The target is the molybdopterin synthase sulfur carrier subunit from an unclassified member of the Acidobacteriota, or possibly one domain of it.

Target sequence: MLKPVPLAPSSSAGYNSPVPPVSQTIRVTVLFFGRLKELTGHPEHSIEFADATTIEHLFALYAARHPELAKYRSSVVASRNQEFAAWDTPLRSGDEVAFLPPVSGG

Starting minibinder: QSVEEKDINIAVETVEEVNREVERAIEEGINFSPDEIEQMFKLLKILEKFFRRLQKEDPELAKKYLKMIKKLRRLLERMLRQ

Computed backbone of the complex, before any changes:
């Protein structure tokens, strides 16, 4: 289940602790270009997931918050670490995912 | 592990759209904001890496768009200095 987690350390390990607990959390940087940036309000955003996720699930999270984003799903290209990637690509902590909008004549 | 044609088409069209937007801004004497230019640099970096990987499958197409990307970077750099 994809849940957005604000970028913040877990309190369970003690924020003052020198070593936070090993987490199953995946932290991903997301880049939105063109009108996708305008629709989400984030040219760049950092987000955490409690479980394994894919590019598709990542996009769906933003589409749930920004319904107009959903209509671009079929015409958007995703990249992972600056390399175009399939929507079912699994994400690892530290990954950078970018969504390129469709090109329009105007 | 070949590059898919749909990805090539989107990458090509994305570079072409950036080019059209930059050329229109120059013709109209309009500057992009620094934030817009930084976003264009990030986008062009992603597209550049795509076309560099395309070189082994379609070197002529990759060379064409890598050259256009280089031109666009130079134009955007000039806009920052204005």
């Amino acid at each position: 289940m994809l849940k957005p987690v604000p970028l913040a350390p877990s309190s369970s390990a003690g924020y003052n602790s020198p070593v936070p607990p090993v987490s199953q959390t995946i932290r991903v940087t997301v880049l939105f270009f063109g009108r996708l940036k305008e629709l989400t309000g984030h040219p760049e955003h950092s987000i955490e997931f409690a479980d394994a996720t894919t590019i598709e699930h990542l996009f769906a999270l933003y589409a749930a918050r920004h319904p107009e984003l959903a209509k671009y799903r079929s015409s958007v290209v995703a990249s992972r670490n600056q390399e175009f990637a399939a929507w079912d690509t699994p994400l690892r902590s530290g990954d950078e995912v970018a969504f390129l909008p469709p090109v329009s004549g105007g | 592990q070949s590059v898919e044609e749909k990805d090539i088409n989107i990458a090509v069209e994305t570079v072409e759209e950036v080019n059209r937007e930059v050329e229109r801004a120059i013709e109209e004497g309009i500057n992009f904001s620094p934030d817009e230019i930084e976003q264009m640099f990030k986008l062009l970096k992603i597209l550049e890496k795509f076309f560099r990987r395309l070189q082994k499958e379609d070197p002529e197409l990759a060379k064409k768009y890598l050259k256009m990307i280089k031109k666009l970077r130079r134009l955007l750099e000039r806009m920052l200095r204005q």

Every structure and outcome here comes from computation, with no affinity measured.

Problem: In the binder's second helix, L43 rests on target F33 and L100, and K45 on target Q82. What happens with L43F and K45R?

Solution: The pair is predicted to impair binding severely, leaving no reliable bound structure. Both side chains grow, so crowding is possible, but neither can be blamed alone.

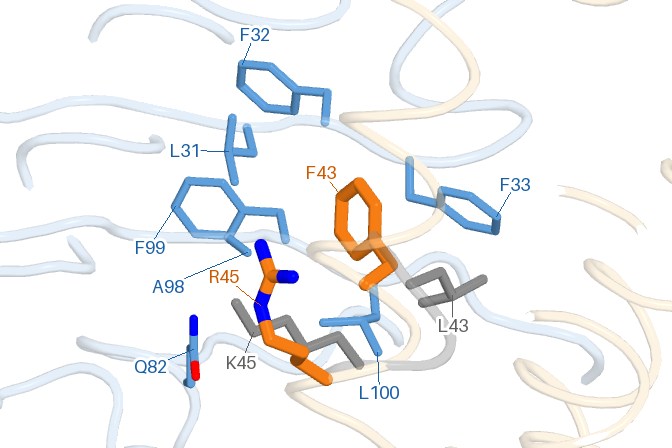
L43F and K45R near target F33, Q82 and L100, with old side chains in gray, new ones in orange and target residues in blue. These views use one predicted model apiece and draw its polar contacts as dashes; the description keeps to bonds found in a majority of the models.

Problem: Binder A11, in the first helix, touches target F84. How does A11F fare with L43Y, at the F33 and L100 contact?

Solution: This step is predicted to be very harmful, and the binder's placement becomes uncertain. Two added aromatic rings may be more than the interface can hold.

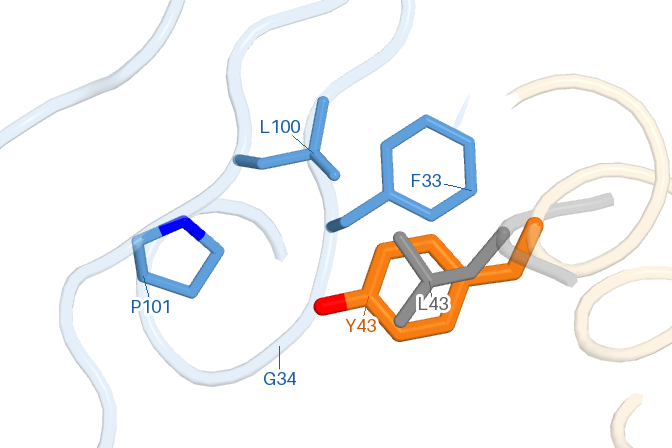
L43Y beside target F33 and L100.

Problem: Binder T14, in the first helix, only grazes target V103. What if T14M accompanies L43F?

Solution: The combination is predicted to be harmless, but with no gain it is not kept. M14 reaches target L100 and V103, while F43 keeps leucine's partners. Phenylalanine can therefore fit at 43, perhaps with help from methionine's extra packing.

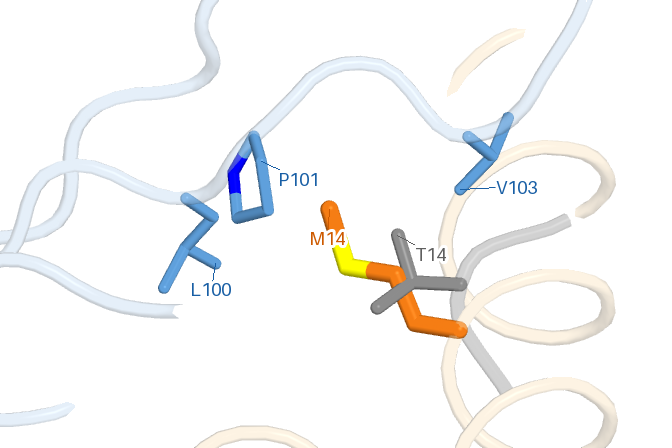
T14M with target L100, P101 and V103.

Problem: Binder K49, in the second helix, packs and hydrogen bonds with target Q82. What comes of K49L plus A11Q, next to target F84?

Solution: Predicted binding suffers badly, and no dependable pose emerges. Leucine cannot make lysine's hydrogen bond, and glutamine may be too large for alanine's spot; either could matter.

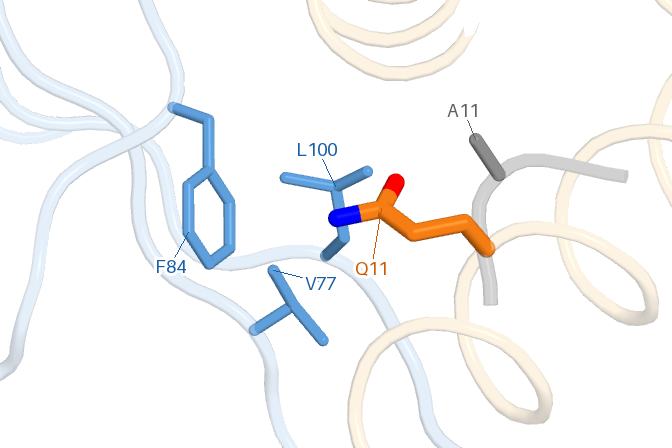
A11Q near target V77, F84 and L100.

Problem: Binder D7, in the first helix, meets target F84, while I46, in the second, lies against target F33 and Q82. What do D7V and I46Y do?

Solution: They are predicted to impair binding greatly, with no convincing complex. Tyrosine may overfill isoleucine's space, though valine's part is unresolved.

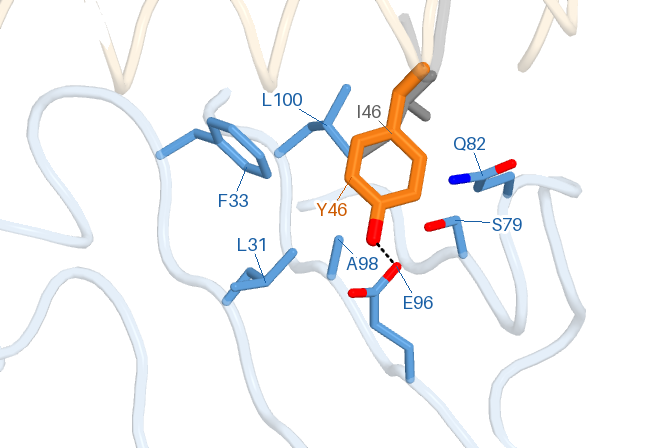
I46Y among target L31, F33, Q82 and L100.

Problem: In the binder's second helix, F50 packs against target F84 and R53 forms a salt bridge with target E83. How do F50H and R53K compare?

Solution: They are predicted to be harmless, with no advantage, so neither is adopted. H50 still meets F84, plausibly because it is also a flat ring. K53 only brushes E83, suggesting that the bridge is dispensable here.

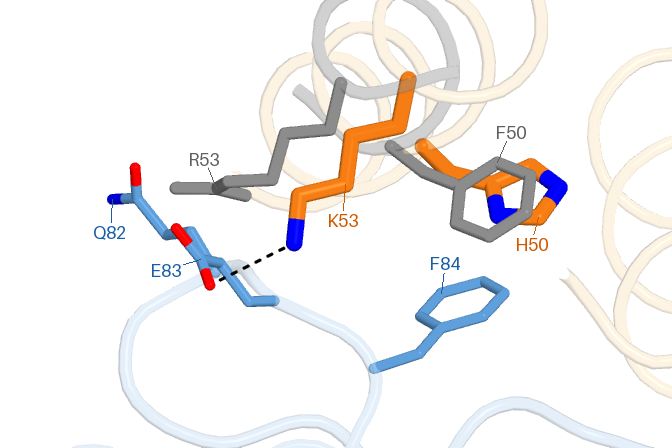
F50H and R53K facing target Q82, E83 and F84.

Problem: What if binder L43F, at target F33 and L100, is paired with R53T, at the salt bridge to target E83?

Solution: A large loss of binding is predicted, without a trustworthy pose. Threonine removes both reach and charge, but the cost could also come from F43, now lacking M14.

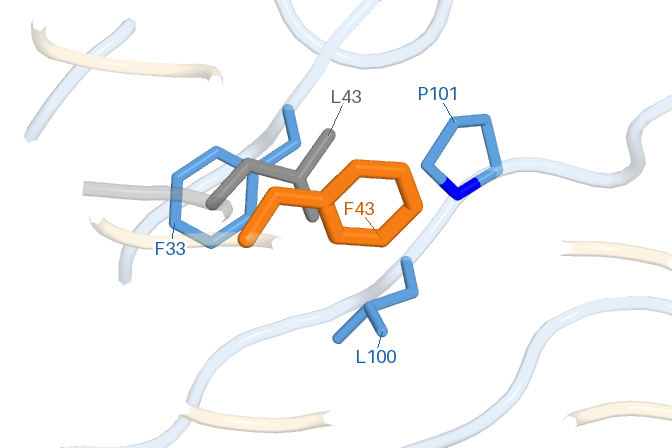
L43F next to target F33, L100 and P101.

Problem: Binder I10, in the first helix, sits on target V77. What follows from I10M together with F50Y, opposite target F84?

Solution: The step is predicted to be harmful. M10 touches target L100 and P101 as well as V77, and Y50 stays on F84. These contacts do not explain the loss, a reminder that touching more need not help.

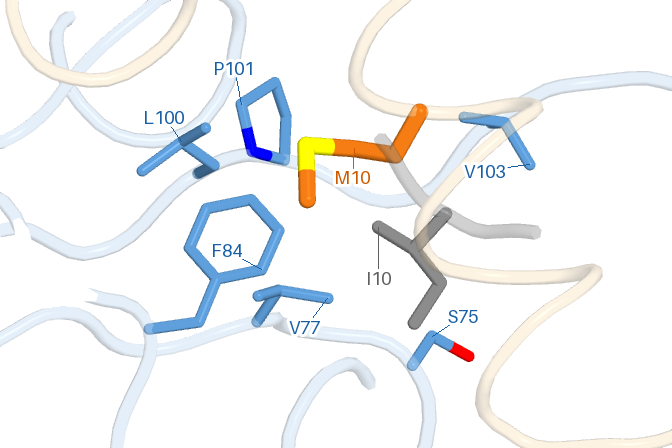
I10M with target V77, L100 and P101.

Problem: Binder L47, in the second helix, has only marginal contact with target F84 and L100. How does L47Y do alongside L43T, at target F33 and L100?

Solution: Together they are predicted to impair binding sharply, and the pose is unreliable. Threonine offers less nonpolar surface, while tyrosine might disturb the packing between the binder's helices.

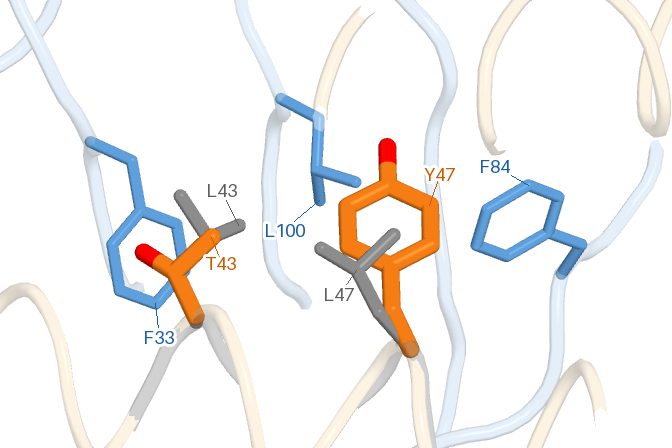
L43T and L47Y, overlaid on the earlier design's pose, with target F33, F84 and L100.

Problem: What about L43W and F50L, changing the binder's contacts with target F33 and L100, and with F84, respectively?

Solution: This too is predicted to be very harmful, with no clear binding mode. Tryptophan may be too bulky, or the ring at 50 may be missed.

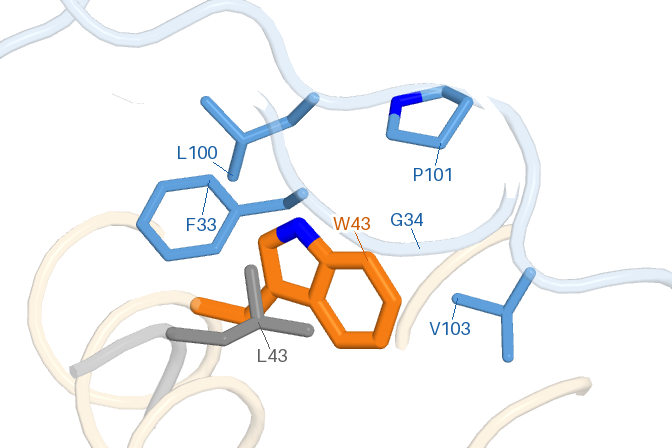
L43W near target F33, L100 and V103.

Problem: Binder L43 covers target F33 and L100, and F50 covers target F84. What happens when L43F meets F50Y?

Solution: Modelled binding falls steeply, and the binder cannot be placed with confidence. Both designs carrying Y50 lose ground, making its hydroxyl a suspect, although it is never tested alone.

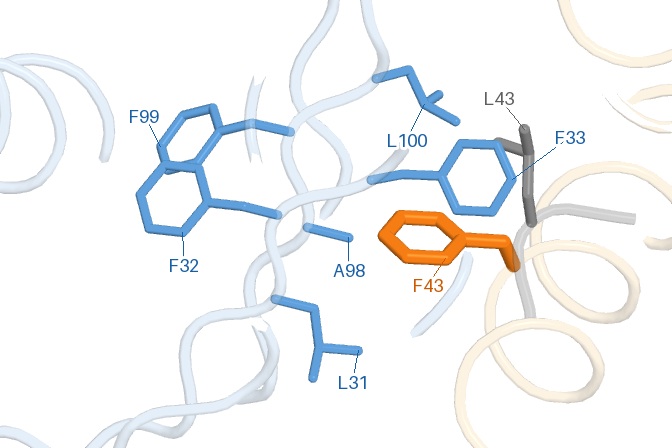
L43F alongside target L31, F33 and L100.

Problem: Binder E17, in the first helix, skims target S104. Binder K42, in the second, packs on target F33 and makes a salt bridge with target E44. What do E17L and K42S bring?

Solution: They are predicted to impair binding, and the complex is uncertain. Serine is too short to replace lysine's packing and has no charge to offer E44, a likely but unproven cause.

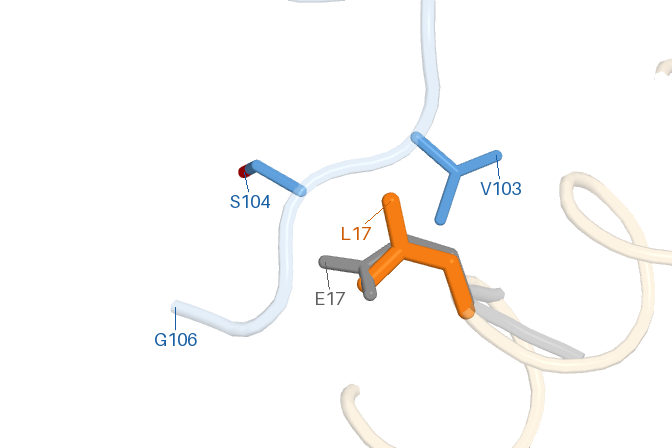
E17L, overlaid on the earlier design's pose, with target V103, S104 and G106.

Problem: Binder E13, in the first helix, leans on target V103. How does E13R fare with L43I, at target F33 and L100?

Solution: The pair is predicted to be highly harmful, yielding no credible pose. Isoleucine matches leucine's size but branches nearer the backbone, so shape may matter, as may the charge reversal at 13.

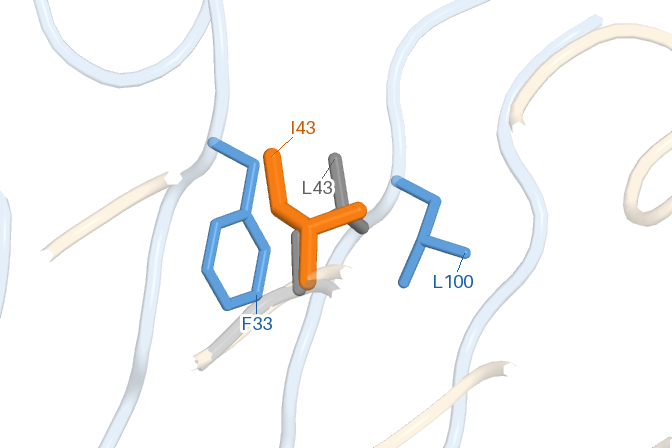
L43I, overlaid on the earlier design's pose, with target F33 and L100.

Problem: Binder Q39, in the second helix, packs against target F33 and P43 and hydrogen bonds to the P43 backbone. What results from Q39H with E13Q, beside target V103?

Solution: This step is predicted to improve binding greatly and becomes the best design so far. H39 keeps F33 and P43, adds target L31 and hydrogen bonds to the backbone of target F32. Q13 retains V103 and bonds to the backbone of target S104. Binder K42 also gains target L31, and binder I46 gains target F84. Histidine likely suits a strand offering both nonpolar side chains and open backbone groups, but the two substitutions share the credit.

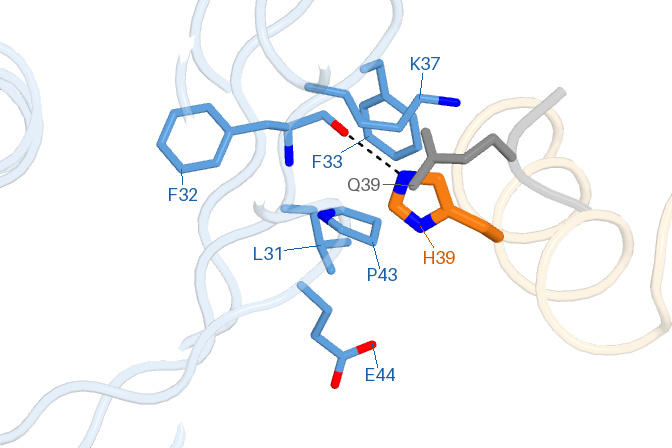
Q39H with target L31, F32, F33 and P43.

Problem: In the best design so far, binder D7 touches target F84, and I10 touches target V77, L100 and V103. What do D7W and I10V do?

Solution: They are predicted to be helpful, and both are carried forward with Q13 and H39. W7 spans target V77, F84 and A85, while V10 holds on to V77 and L100. Binder K6 picks up V77, and binder A11 picks up F84. A broad ring probably suits this nonpolar patch better than a carboxylate, and the smaller valine may make room for it, though their effects are not separated.

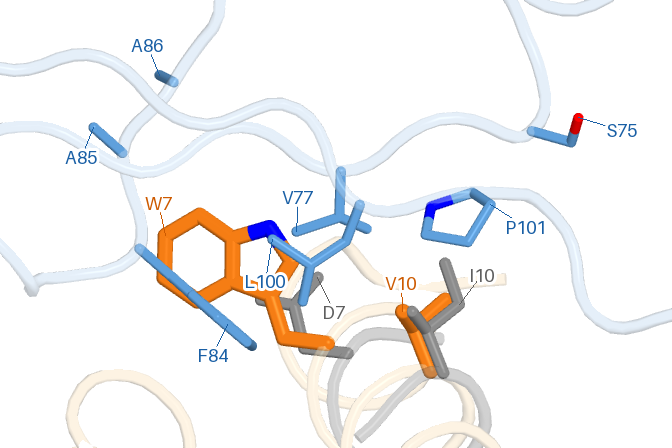
D7W and I10V against target V77, F84, A85 and L100.

Problem: The binder's own F32, in a loop, has no lasting target contact, and its K49 now simply packs on target Q82. What comes of F32P and K49R?

Solution: The step is predicted to be harmless but no better, and is set aside. P32 likewise makes no stable contact. R49 keeps Q82 and adds a salt bridge to target E83, which may be worth little when binder R53 already serves that residue.

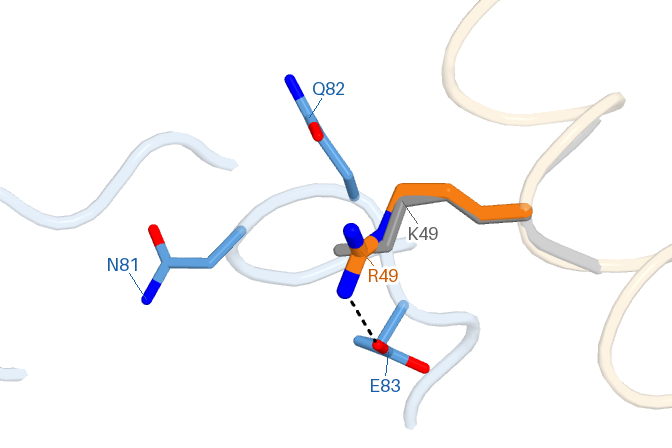
K49R near target N81, Q82 and E83.

Problem: Binder R52, in the second helix, makes no consistent target contact, while R53 pairs with target E83. What is the effect of R52E and R53K?

Solution: Predicted binding is essentially unchanged, so neither is retained. E52 stays clear of the interface and K53 preserves the salt bridge, suggesting that either positive side chain can serve.

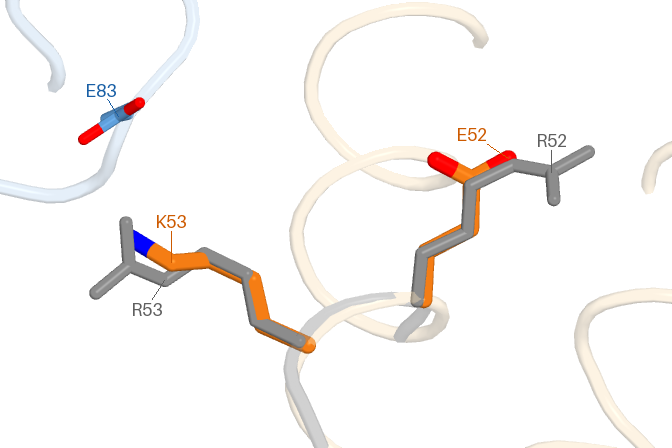
R52E and R53K with target E83.

The best design overall carries D7W, I10V, E13Q and Q39H. It has a confidently modelled interface and is predicted to bind far better than the start.

Final sequence: QSVEEKWINVAVQTVEEVNREVERAIEEGINFSPDEIEHMFKLLKILEKFFRRLQKEDPELAKKYLKMIKKLRRLLERMLRQ

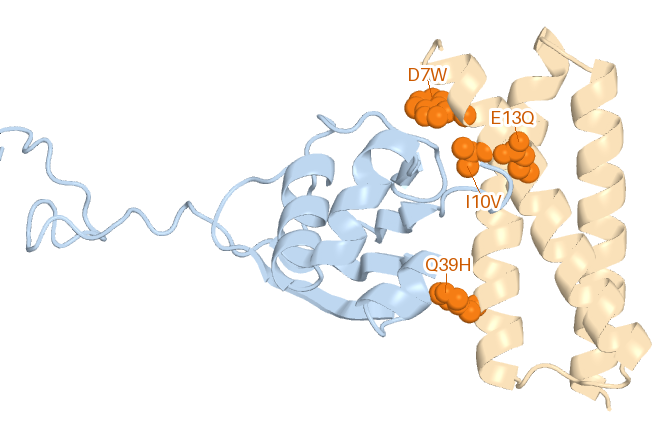
The whole final complex, with the target in pale blue, the binder in pale orange and side chains that differ from the start as orange spheres.

For this target, the predictions favor close-fitting nonpolar coverage of F33, V77, F84 and L100. On the binder, that means a broad ring at 7 with a compact valine at 10, alanine at 11, leucine at 43, isoleucine at 46, and phenylalanine or possibly histidine at 50.

Around that core, they favor histidine at binder position 39 with glutamine at 13, and binder K6 reaching the backbone of target S74 and V76. Long positive side chains suit binder 42 and 53, facing target E44 and E83, and binder 49, against target Q82.

The main thing to avoid is replacing binder L43: every such design is predicted to be much worse except L43F with T14M. Larger residues at binder 11, 46 or 47, tyrosine at 50 and short side chains at 42 or 53 also accompany predicted losses. Since all substitutions come in pairs, these are cautions rather than firm rules for single positions.